Mutations at the interface of a nanobody with bacterial acylphosphatase

Target, a bacterial acylphosphatase: MEIVRKHIRFTGMVQGVGFRYKSSYVARSLGITGWVRNNADDSVEMEAQGTEEQIYRLLKMLNKDSYIRIDKIETDKLPVENAERSFRIIGY

Starting binder, a nanobody (VHH): QVQLVESGGGLVQAGGSLRLSCAASGFTFSKSVMGWYRQAPGKQRELVAAISTTRMELYGDSVKGRFTISRGNAKNTVYLQMNSLSVEDTAVYYCARLDGDDPVDMRPGEVDYWGQGTQVTVSS

Predicted complex (target, then binder):
Amino acid sequence: MEIVRKHIRFTGMVQGVGFRYKSSYVARSLGITGWVRNNADDSVEMEAQGTEEQIYRLLKMLNKDSYIRIDKIETDKLPVENAERSFRIIGY
Amino acid sequence: QVQLVESGGGLVQAGGSLRLSCAASGFTFSKSVMGWYRQAPGKQRELVAAISTTRMELYGDSVKGRFTISRGNAKNTVYLQMNSLSVEDTAVYYCARLDGDDPVDMRPGEVDYWGQGTQVTVSS
């Protein structure tokens, strides 16, 4: 299956609810590489690299969480990062 | 019988705006995840936007902040506001009802009913 990379922005009740930690846990379990961070405007931003199926499963798991309320998801396709091997929570 | 009827397509100059509407009947609209997909000549049908029963919005890779999906449950209608249109937005736009209650499953194979489509043509 083809590897893709996506930039994903989440808006809603997504900060202070364990979003980044759940993202990291689920992404690592699925083999997704990339990163996640909180933005100053209360959104959460992510770059996720994996198959479309893996990325869909990550989004599904995040949306099922009872403490997370996602109001909007915006995606954009990015070039693949061939050497990336981890999924990290990063600061801003 | 499920019916999805799109309207609002047409010819528009680059930089312009259009608003698409999709009138739905034959099912409980407020309990369905609805979406807009598009297909340009020679390309596969792709997600533009989806909206859940709780009004969660999902936007596909090509939207880049220019489009807004909304729903009017009292009118059984889903809308797509398209701004800053470019030639690359030229396509047939399809209203869709997604199978089940999963708002994040974007794959076209998860659509259980398609509208007939409305043509959007953006001229330079």

Residues are numbered sequentially along each chain, not by an antibody scheme. The site on the target comprises a helix face (E52, E53, Y56, L59, K60, N63), the strand from I70 to K77, and nearby K6. The binder's CDR2 pairs with that strand through backbone hydrogen bonds, while its CDR3 lies against the helix. Binder framework residues D61 and K64 form salt bridges with target K6 and D76, respectively. All structures and outcomes here come from computation, not experiment.

Trial 1. V104E puts an acidic side chain in place of a CDR3 valine that rests against target Y56, L59 and K60. Its predicted effect is to weaken binding greatly. No reliable bound arrangement emerges, plausibly because a carboxylate is costly to bury against this largely nonpolar patch, even with a lysine nearby. The starting design remains the incumbent, the best design so far.

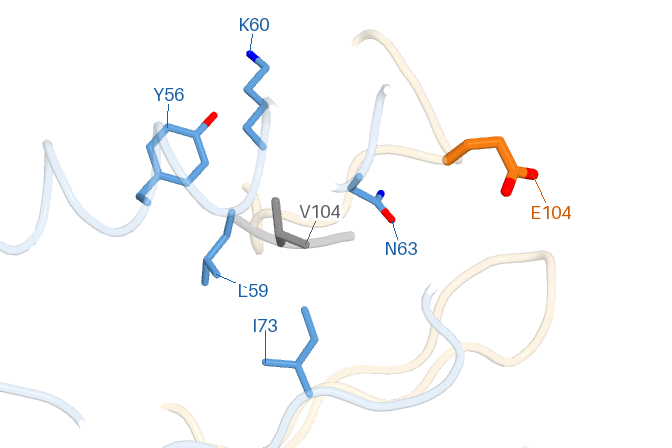
V104E is overlaid on the earlier pose, with the old side chain gray, the new one orange, and target Y56, L59, K60, N63 and I73 blue. The close-ups each come from a single predicted structure, whose polar contacts are dashed; the text goes by what most predictions agree on, which may be fewer bonds.

Trial 2. E57Y/Y59N changes two CDR2 residues. The backbone of binder E57 bonds to target D71 and I73, while binder Y59 pairs with target I73 and T75 and lies against K72 and E74. With both mutations applied, predicted binding is sharply reduced. The complex cannot be modelled with confidence. Although the new residues could make the same backbone bonds, the pairing may depend on support from the original side chains.

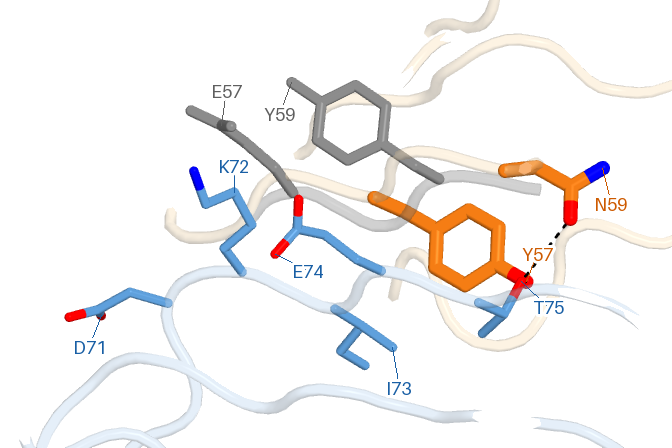
E57Y/Y59N is shown beside the target strand from D71 to T75.

Trial 3. M56L/R107Y replaces a methionine touching target N63, I70, D71 and I73, and an arginine that contacts target Y56 and forms a salt bridge with E53. Following these mutations, computed binding is enhanced, and the variant becomes the incumbent. Binder L56 fits against target I70 through I73, and Y107 meets target E52 and Y56, while binder D105 loses its hold on that tyrosine. Leucine may fit the strand more snugly, or the ring may suit the helix better; the contributions are not separated.

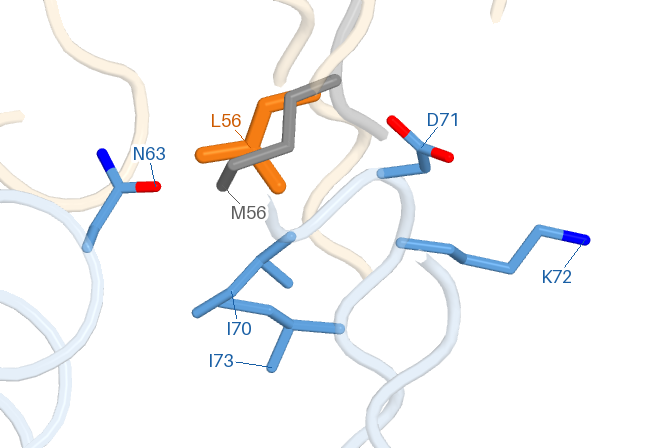
M56L is shown with target N63 and I70 through I73.

Trial 4. L58I/V104Y alters a leucine lying on target I73 and a valine now touching target L59 and K60. The pair is predicted to weaken binding substantially. Binder I58 only grazes target I73, and Y104 contacts target K60 and N63 but not L59. Binder D102 trades a hydrogen bond to target N63 for a salt bridge with K60. Poorer hydrophobic packing is a likely cause, arising from isoleucine's branching, tyrosine's polar hydroxyl, or both.

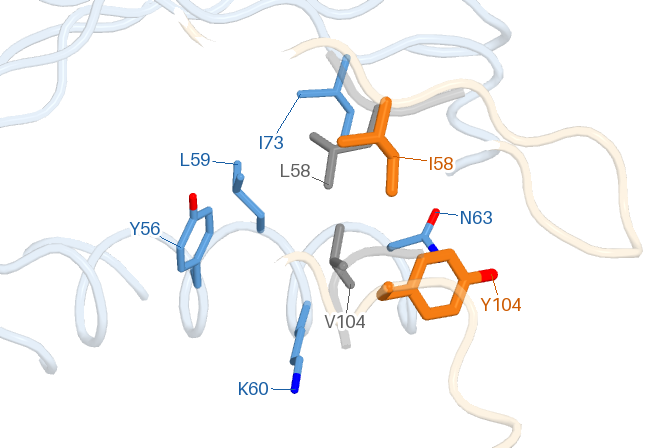
L58I/V104Y is shown with target Y56, L59, K60, N63 and I73.

Trial 5. L56I/D102T replaces the leucine against target I70 through I73 and the aspartate hydrogen-bonded to target N63. With these changes, binding is expected to fall steeply. No dependable pose is found. Branching next to the backbone may fit poorly at binder position 56, though the loss of the aspartate could also be responsible.

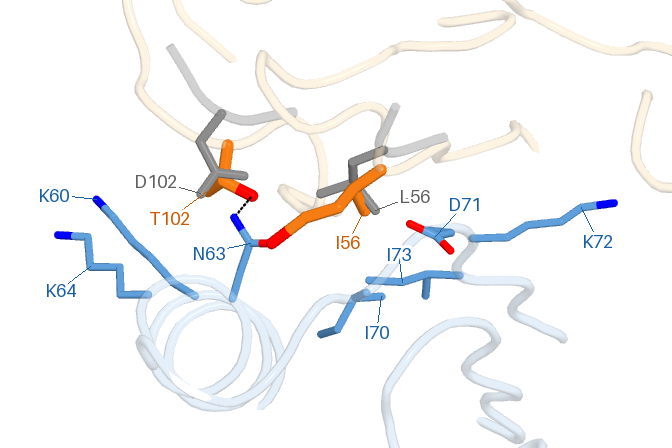
L56I/D102T appears with target K60, N63, K64 and I70 through I73.

Trial 6. R55Y/Y59I changes an arginine that only brushes target D71 and the strand-pairing tyrosine that covers target K72 and E74. Following the two mutations, modelled binding is greatly reduced. The binder's placement is uncertain. Because the arginine makes so little contact, suspicion falls on the loss of the flat ring at binder position 59, but neither mutation is tested alone.

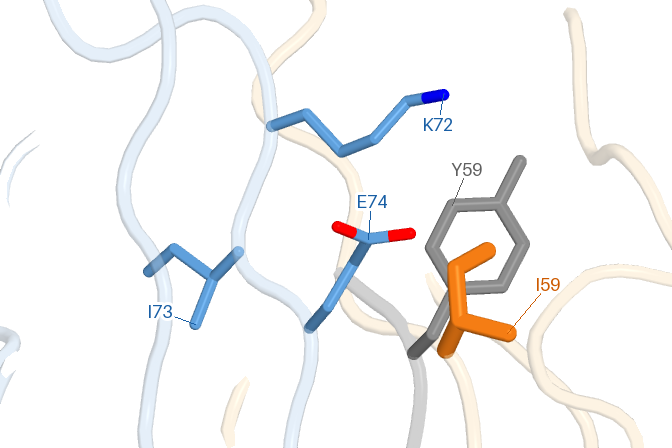
Y59I is shown with target K72, I73 and E74.

Trial 7. E57N/Y59K replaces the residues whose backbones bond to target D71, I73 and T75. The computed effect is to weaken binding severely. The binder adopts a different pose in which neither new residue keeps a stable contact. Removing a negative charge and adding a positive one near target K72 may disfavor the pairing, as may losing the ring.

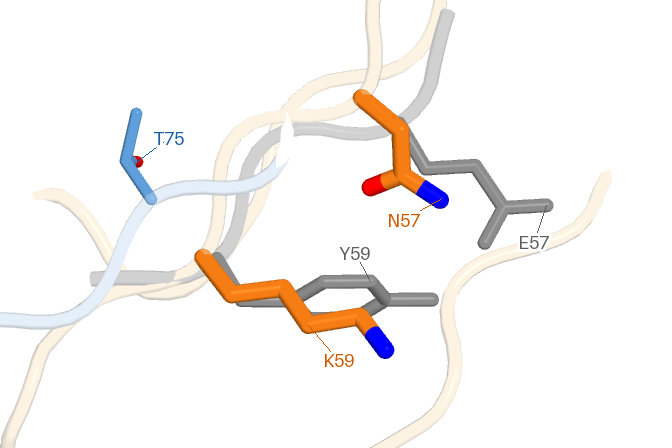
E57N/Y59K is shown near target T75, with the earlier binder superposed on the new pose.

Trial 8. D105L removes an aspartate that, in the incumbent, leans on target K60 and forms a salt bridge with it. With D105L applied, predicted binding is reduced. L105 makes only glancing contact with target Y56. Binder V104 and M106 gain contacts with that tyrosine, but binder L56 leaves target I73, and D61 no longer packs against target D76 and K77. In this setting, the gains apparently do not repay the lost salt bridge and strand packing.

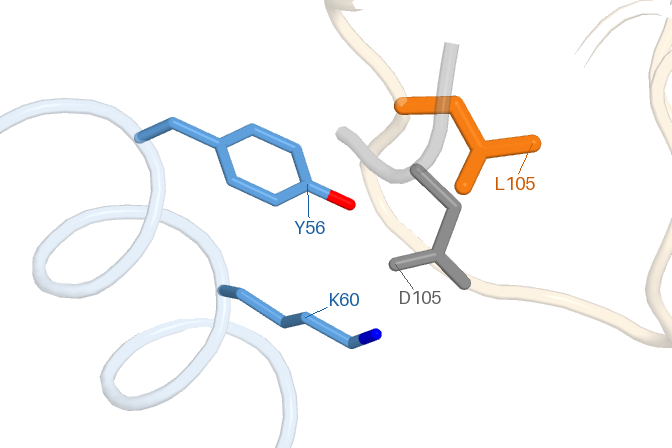
D105L is shown with target Y56 and K60.

Trial 9. E57Y/V104D changes the glutamate paired with target D71 and I73 and the valine against target L59 and K60. Following these mutations, computed binding drops sharply. No credible complex is obtained. The result resembles that of V104E and suggests that binder position 104 tolerates acids poorly, although E57Y may contribute.

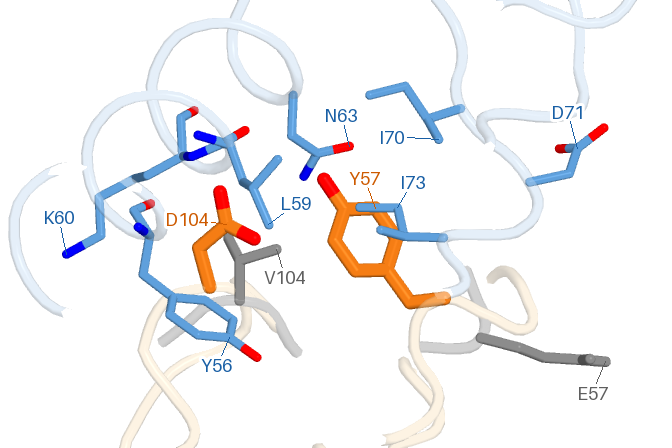
E57Y/V104D is overlaid on the earlier pose near target Y56, L59, K60, D71 and I73.

Trial 10. L56G removes the binder side chain that lies along target I70 through I73. It is predicted to weaken binding greatly. The variant has no well-defined pose. Glycine offers almost no packing surface and makes the backbone more flexible, either of which could unsettle the adjacent strand pairing.

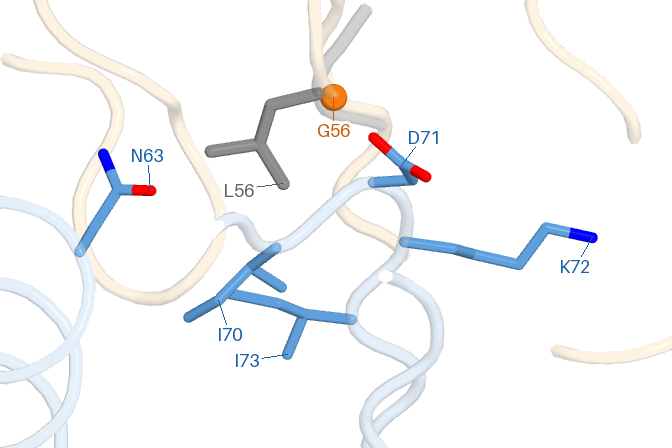
L56G is overlaid on the earlier pose beside target N63 and I70 through I73.

Trial 11. L58S/Y107V replaces the leucine on target I73 and the tyrosine on target E52 and Y56. With both in place, expected binding is much reduced. The binder cannot be placed reliably. Both side chains shrink, which probably costs packing at the strand, the helix, or both.

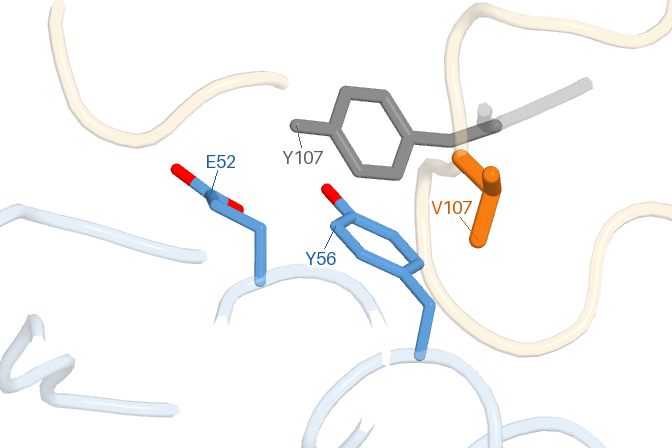
Y107V is overlaid on the earlier pose with target E52 and Y56.

Trial 12. R55G/L56R changes the arginine at the fringe of target D71 and the leucine against target I70 through I73. Following this pair, predicted binding is far weaker. No trustworthy pose results. A charged side chain is probably ill suited to the target isoleucines, and the glycine may loosen the loop.

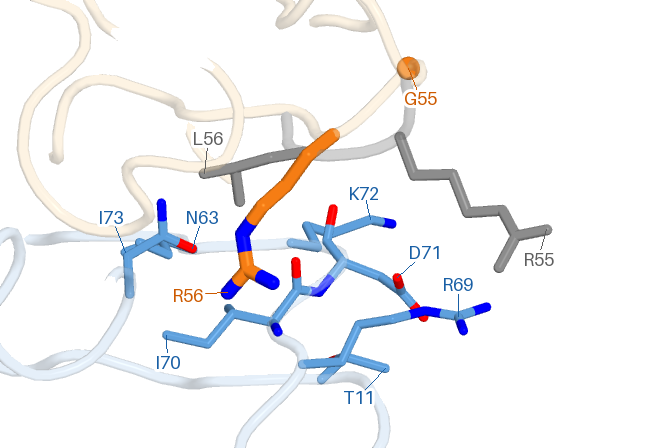
R55G/L56R is overlaid on the earlier pose near target T11, N63 and R69 through I73.

Trial 13. L56H/E57K alters the same leucine and the neighboring glutamate, whose backbone bonds to target D71 and I73. The modelled effect is to weaken binding markedly. The bound geometry is unresolved. Histidine may be too polar for the leucine's site, and the charge reversal may bring repulsion from target K72. The incumbent is still the design from trial 3.

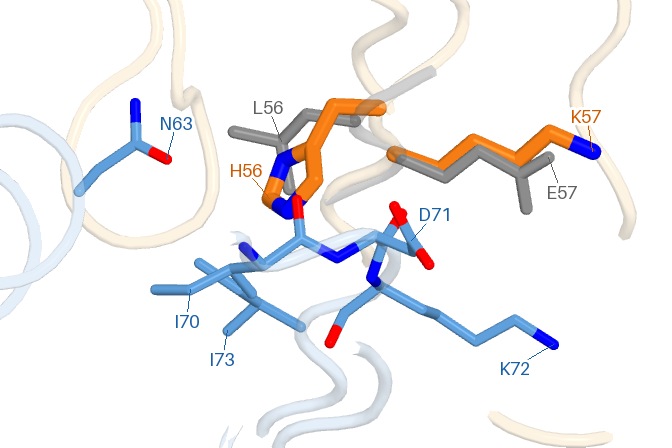
L56H/E57K is overlaid on the earlier pose with target N63 and I70 through I73.

Trial 14. V104F substitutes an aromatic ring for the valine touching target L59 and K60. With V104F applied, predicted binding is enhanced, and the variant becomes the incumbent. F104 keeps those contacts and also reaches target N63 and I73. Binder D102 gains a salt bridge with target K60 and M106 meets target Y56, although binder L56 withdraws from target D71, K72 and I73. The nonpolar ring likely fills the space between helix and strand, so bulk alone is unlikely to explain trial 4.

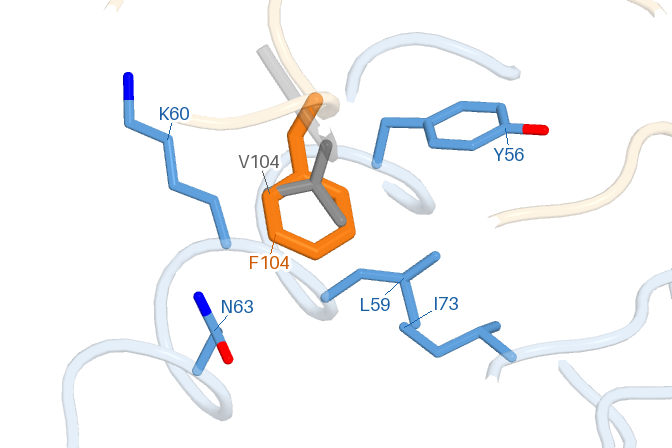
V104F is shown among target Y56, L59, K60, N63 and I73.

Trial 15. D105L/P108L replaces the aspartate bridged to target K60 and a proline with no persistent target contact. Following these mutations, computed binding is enhanced, and both are carried into the incumbent. L105 rests on target Y56, and L108 on target E52, E53 and Y56. Binder D102 gains a hydrogen bond to that tyrosine, and D61 is no longer near the like-charged target E52, though binder Y59 loses its backbone pairing with target T75. Since D105L alone is unfavorable in trial 8, the gain may come from L108, or from a setting in which D102 already pairs with target K60.

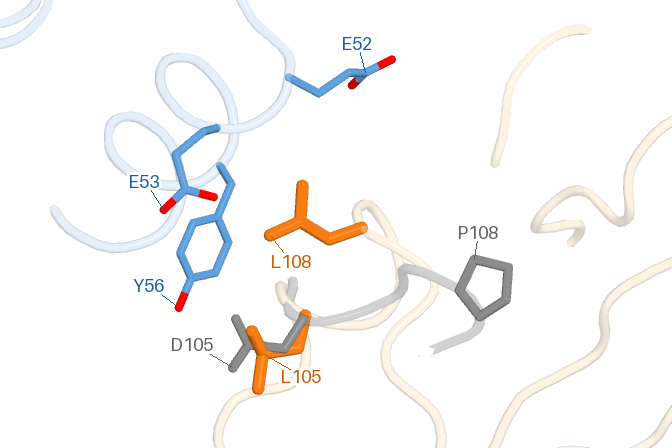
D105L/P108L is shown with target E52, E53 and Y56, with the earlier binder superposed on the new pose.

Trial 16. L56Y/F104Y changes the leucine now on target I70 and D71 and the phenylalanine among target Y56, L59, K60, N63 and I73. The pair is expected to weaken binding greatly. No convincing pose is found. As in trial 4, a hydroxyl at binder position 104 may be hard to bury, but the larger residue at 56 could also interfere.

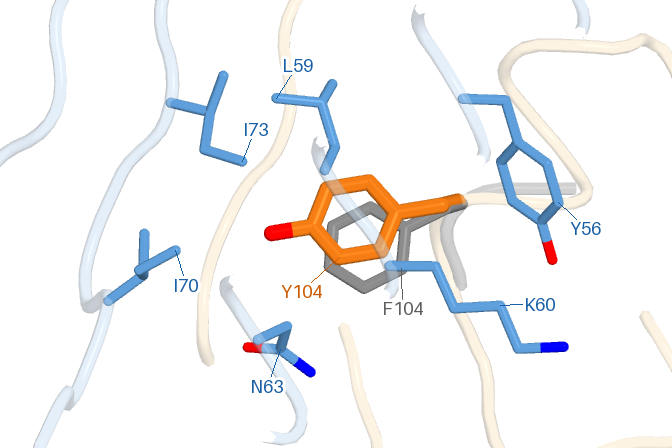
F104Y is shown with target Y56, L59, K60, N63, I70 and I73.

Trial 17. Y59I/L108V replaces the tyrosine lying along target K72 through T75 and the leucine on target E52, E53 and Y56. With these mutations applied, modelled binding is much reduced. Binder I59 retains contact with target K72, I73 and E74 but loses the hydrogen bond to T75, and V108 makes no lasting contact. Binder D61 loses its salt bridge with target K6 while gaining a bond to the K77 backbone. Valine appears too short to reach the helix, and isoleucine may shift the fit along the strand.

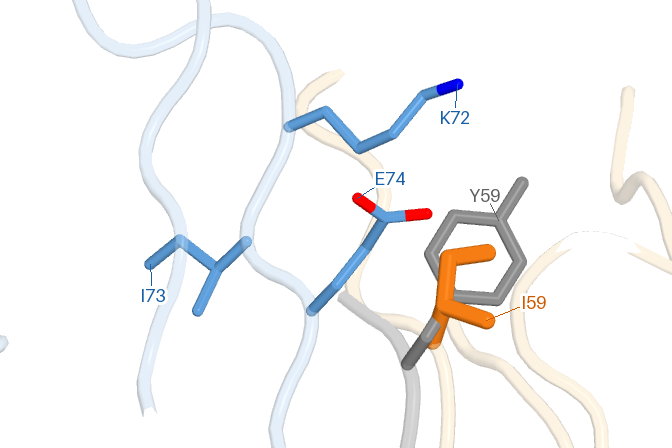
Y59I appears beside target K72, I73 and E74.

Trial 18. F104Q puts an amide in place of the ring contacting target Y56, L59, K60, N63 and I73. Following F104Q, predicted binding is greatly reduced. The variant cannot be positioned with confidence. Glutamine is neutral, so this site seems to disfavor polar groups generally, and not just negative charge.

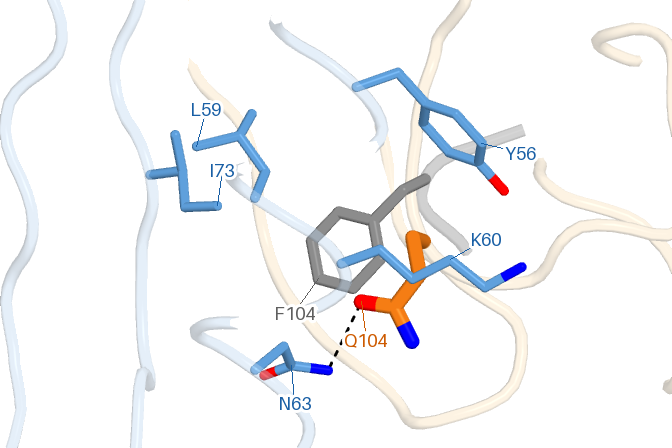
F104Q is shown among target Y56, L59, K60, N63 and I73.

The best design overall is that of trial 15, which carries M56L/V104F/D105L/R107Y/P108L. Its interface is modelled with confidence, and its predicted binding is far better than that of the starting design.

Final sequence: QVQLVESGGGLVQAGGSLRLSCAASGFTFSKSVMGWYRQAPGKQRELVAAISTTRLELYGDSVKGRFTISRGNAKNTVYLQMNSLSVEDTAVYYCARLDGDDPFLMYLGEVDYWGQGTQVTVSS

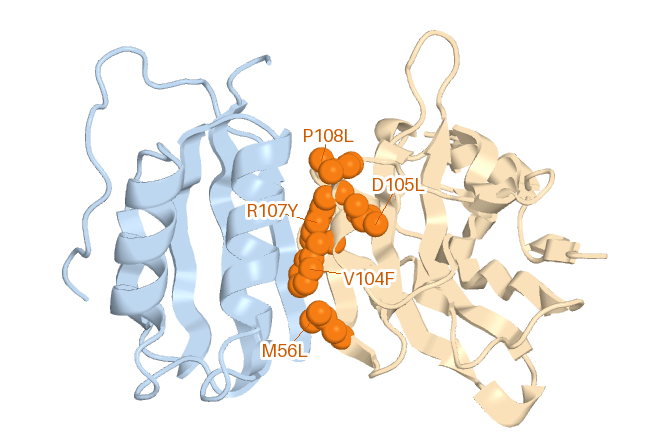
The final complex is shown with the target pale blue, the binder pale orange, and side chains that differ from the start as orange spheres.

Along the target strand, the predictions favor backbone pairing through binder E57 and Y59, supported by leucines at binder positions 56 and 58. Framework D61 and K64 add salt bridges to target K6 and D76, though neither is tested by mutation. Glycine at binder position 56 is strongly disfavored. So is every tested replacement at 57, 58 or 59, although each comes with a second mutation.

At the helix, the predictions favor a largely hydrophobic CDR3 face. The clearest preference is at binder position 104, where phenylalanine spans target L59 and I73; acids and glutamine are best avoided there, and probably tyrosine too. Binder L105 and L108 cover target Y56, Y107 ends up against target L59 and T75, and D102 supplies a charge partner for target K60. Support for these positions comes from paired mutations, and the benefit of leucine at 105 is not established on its own. Overall, the favored binder preserves the strand pairing, brings large nonpolar side chains to the helix, and keeps an acid within reach of target K60.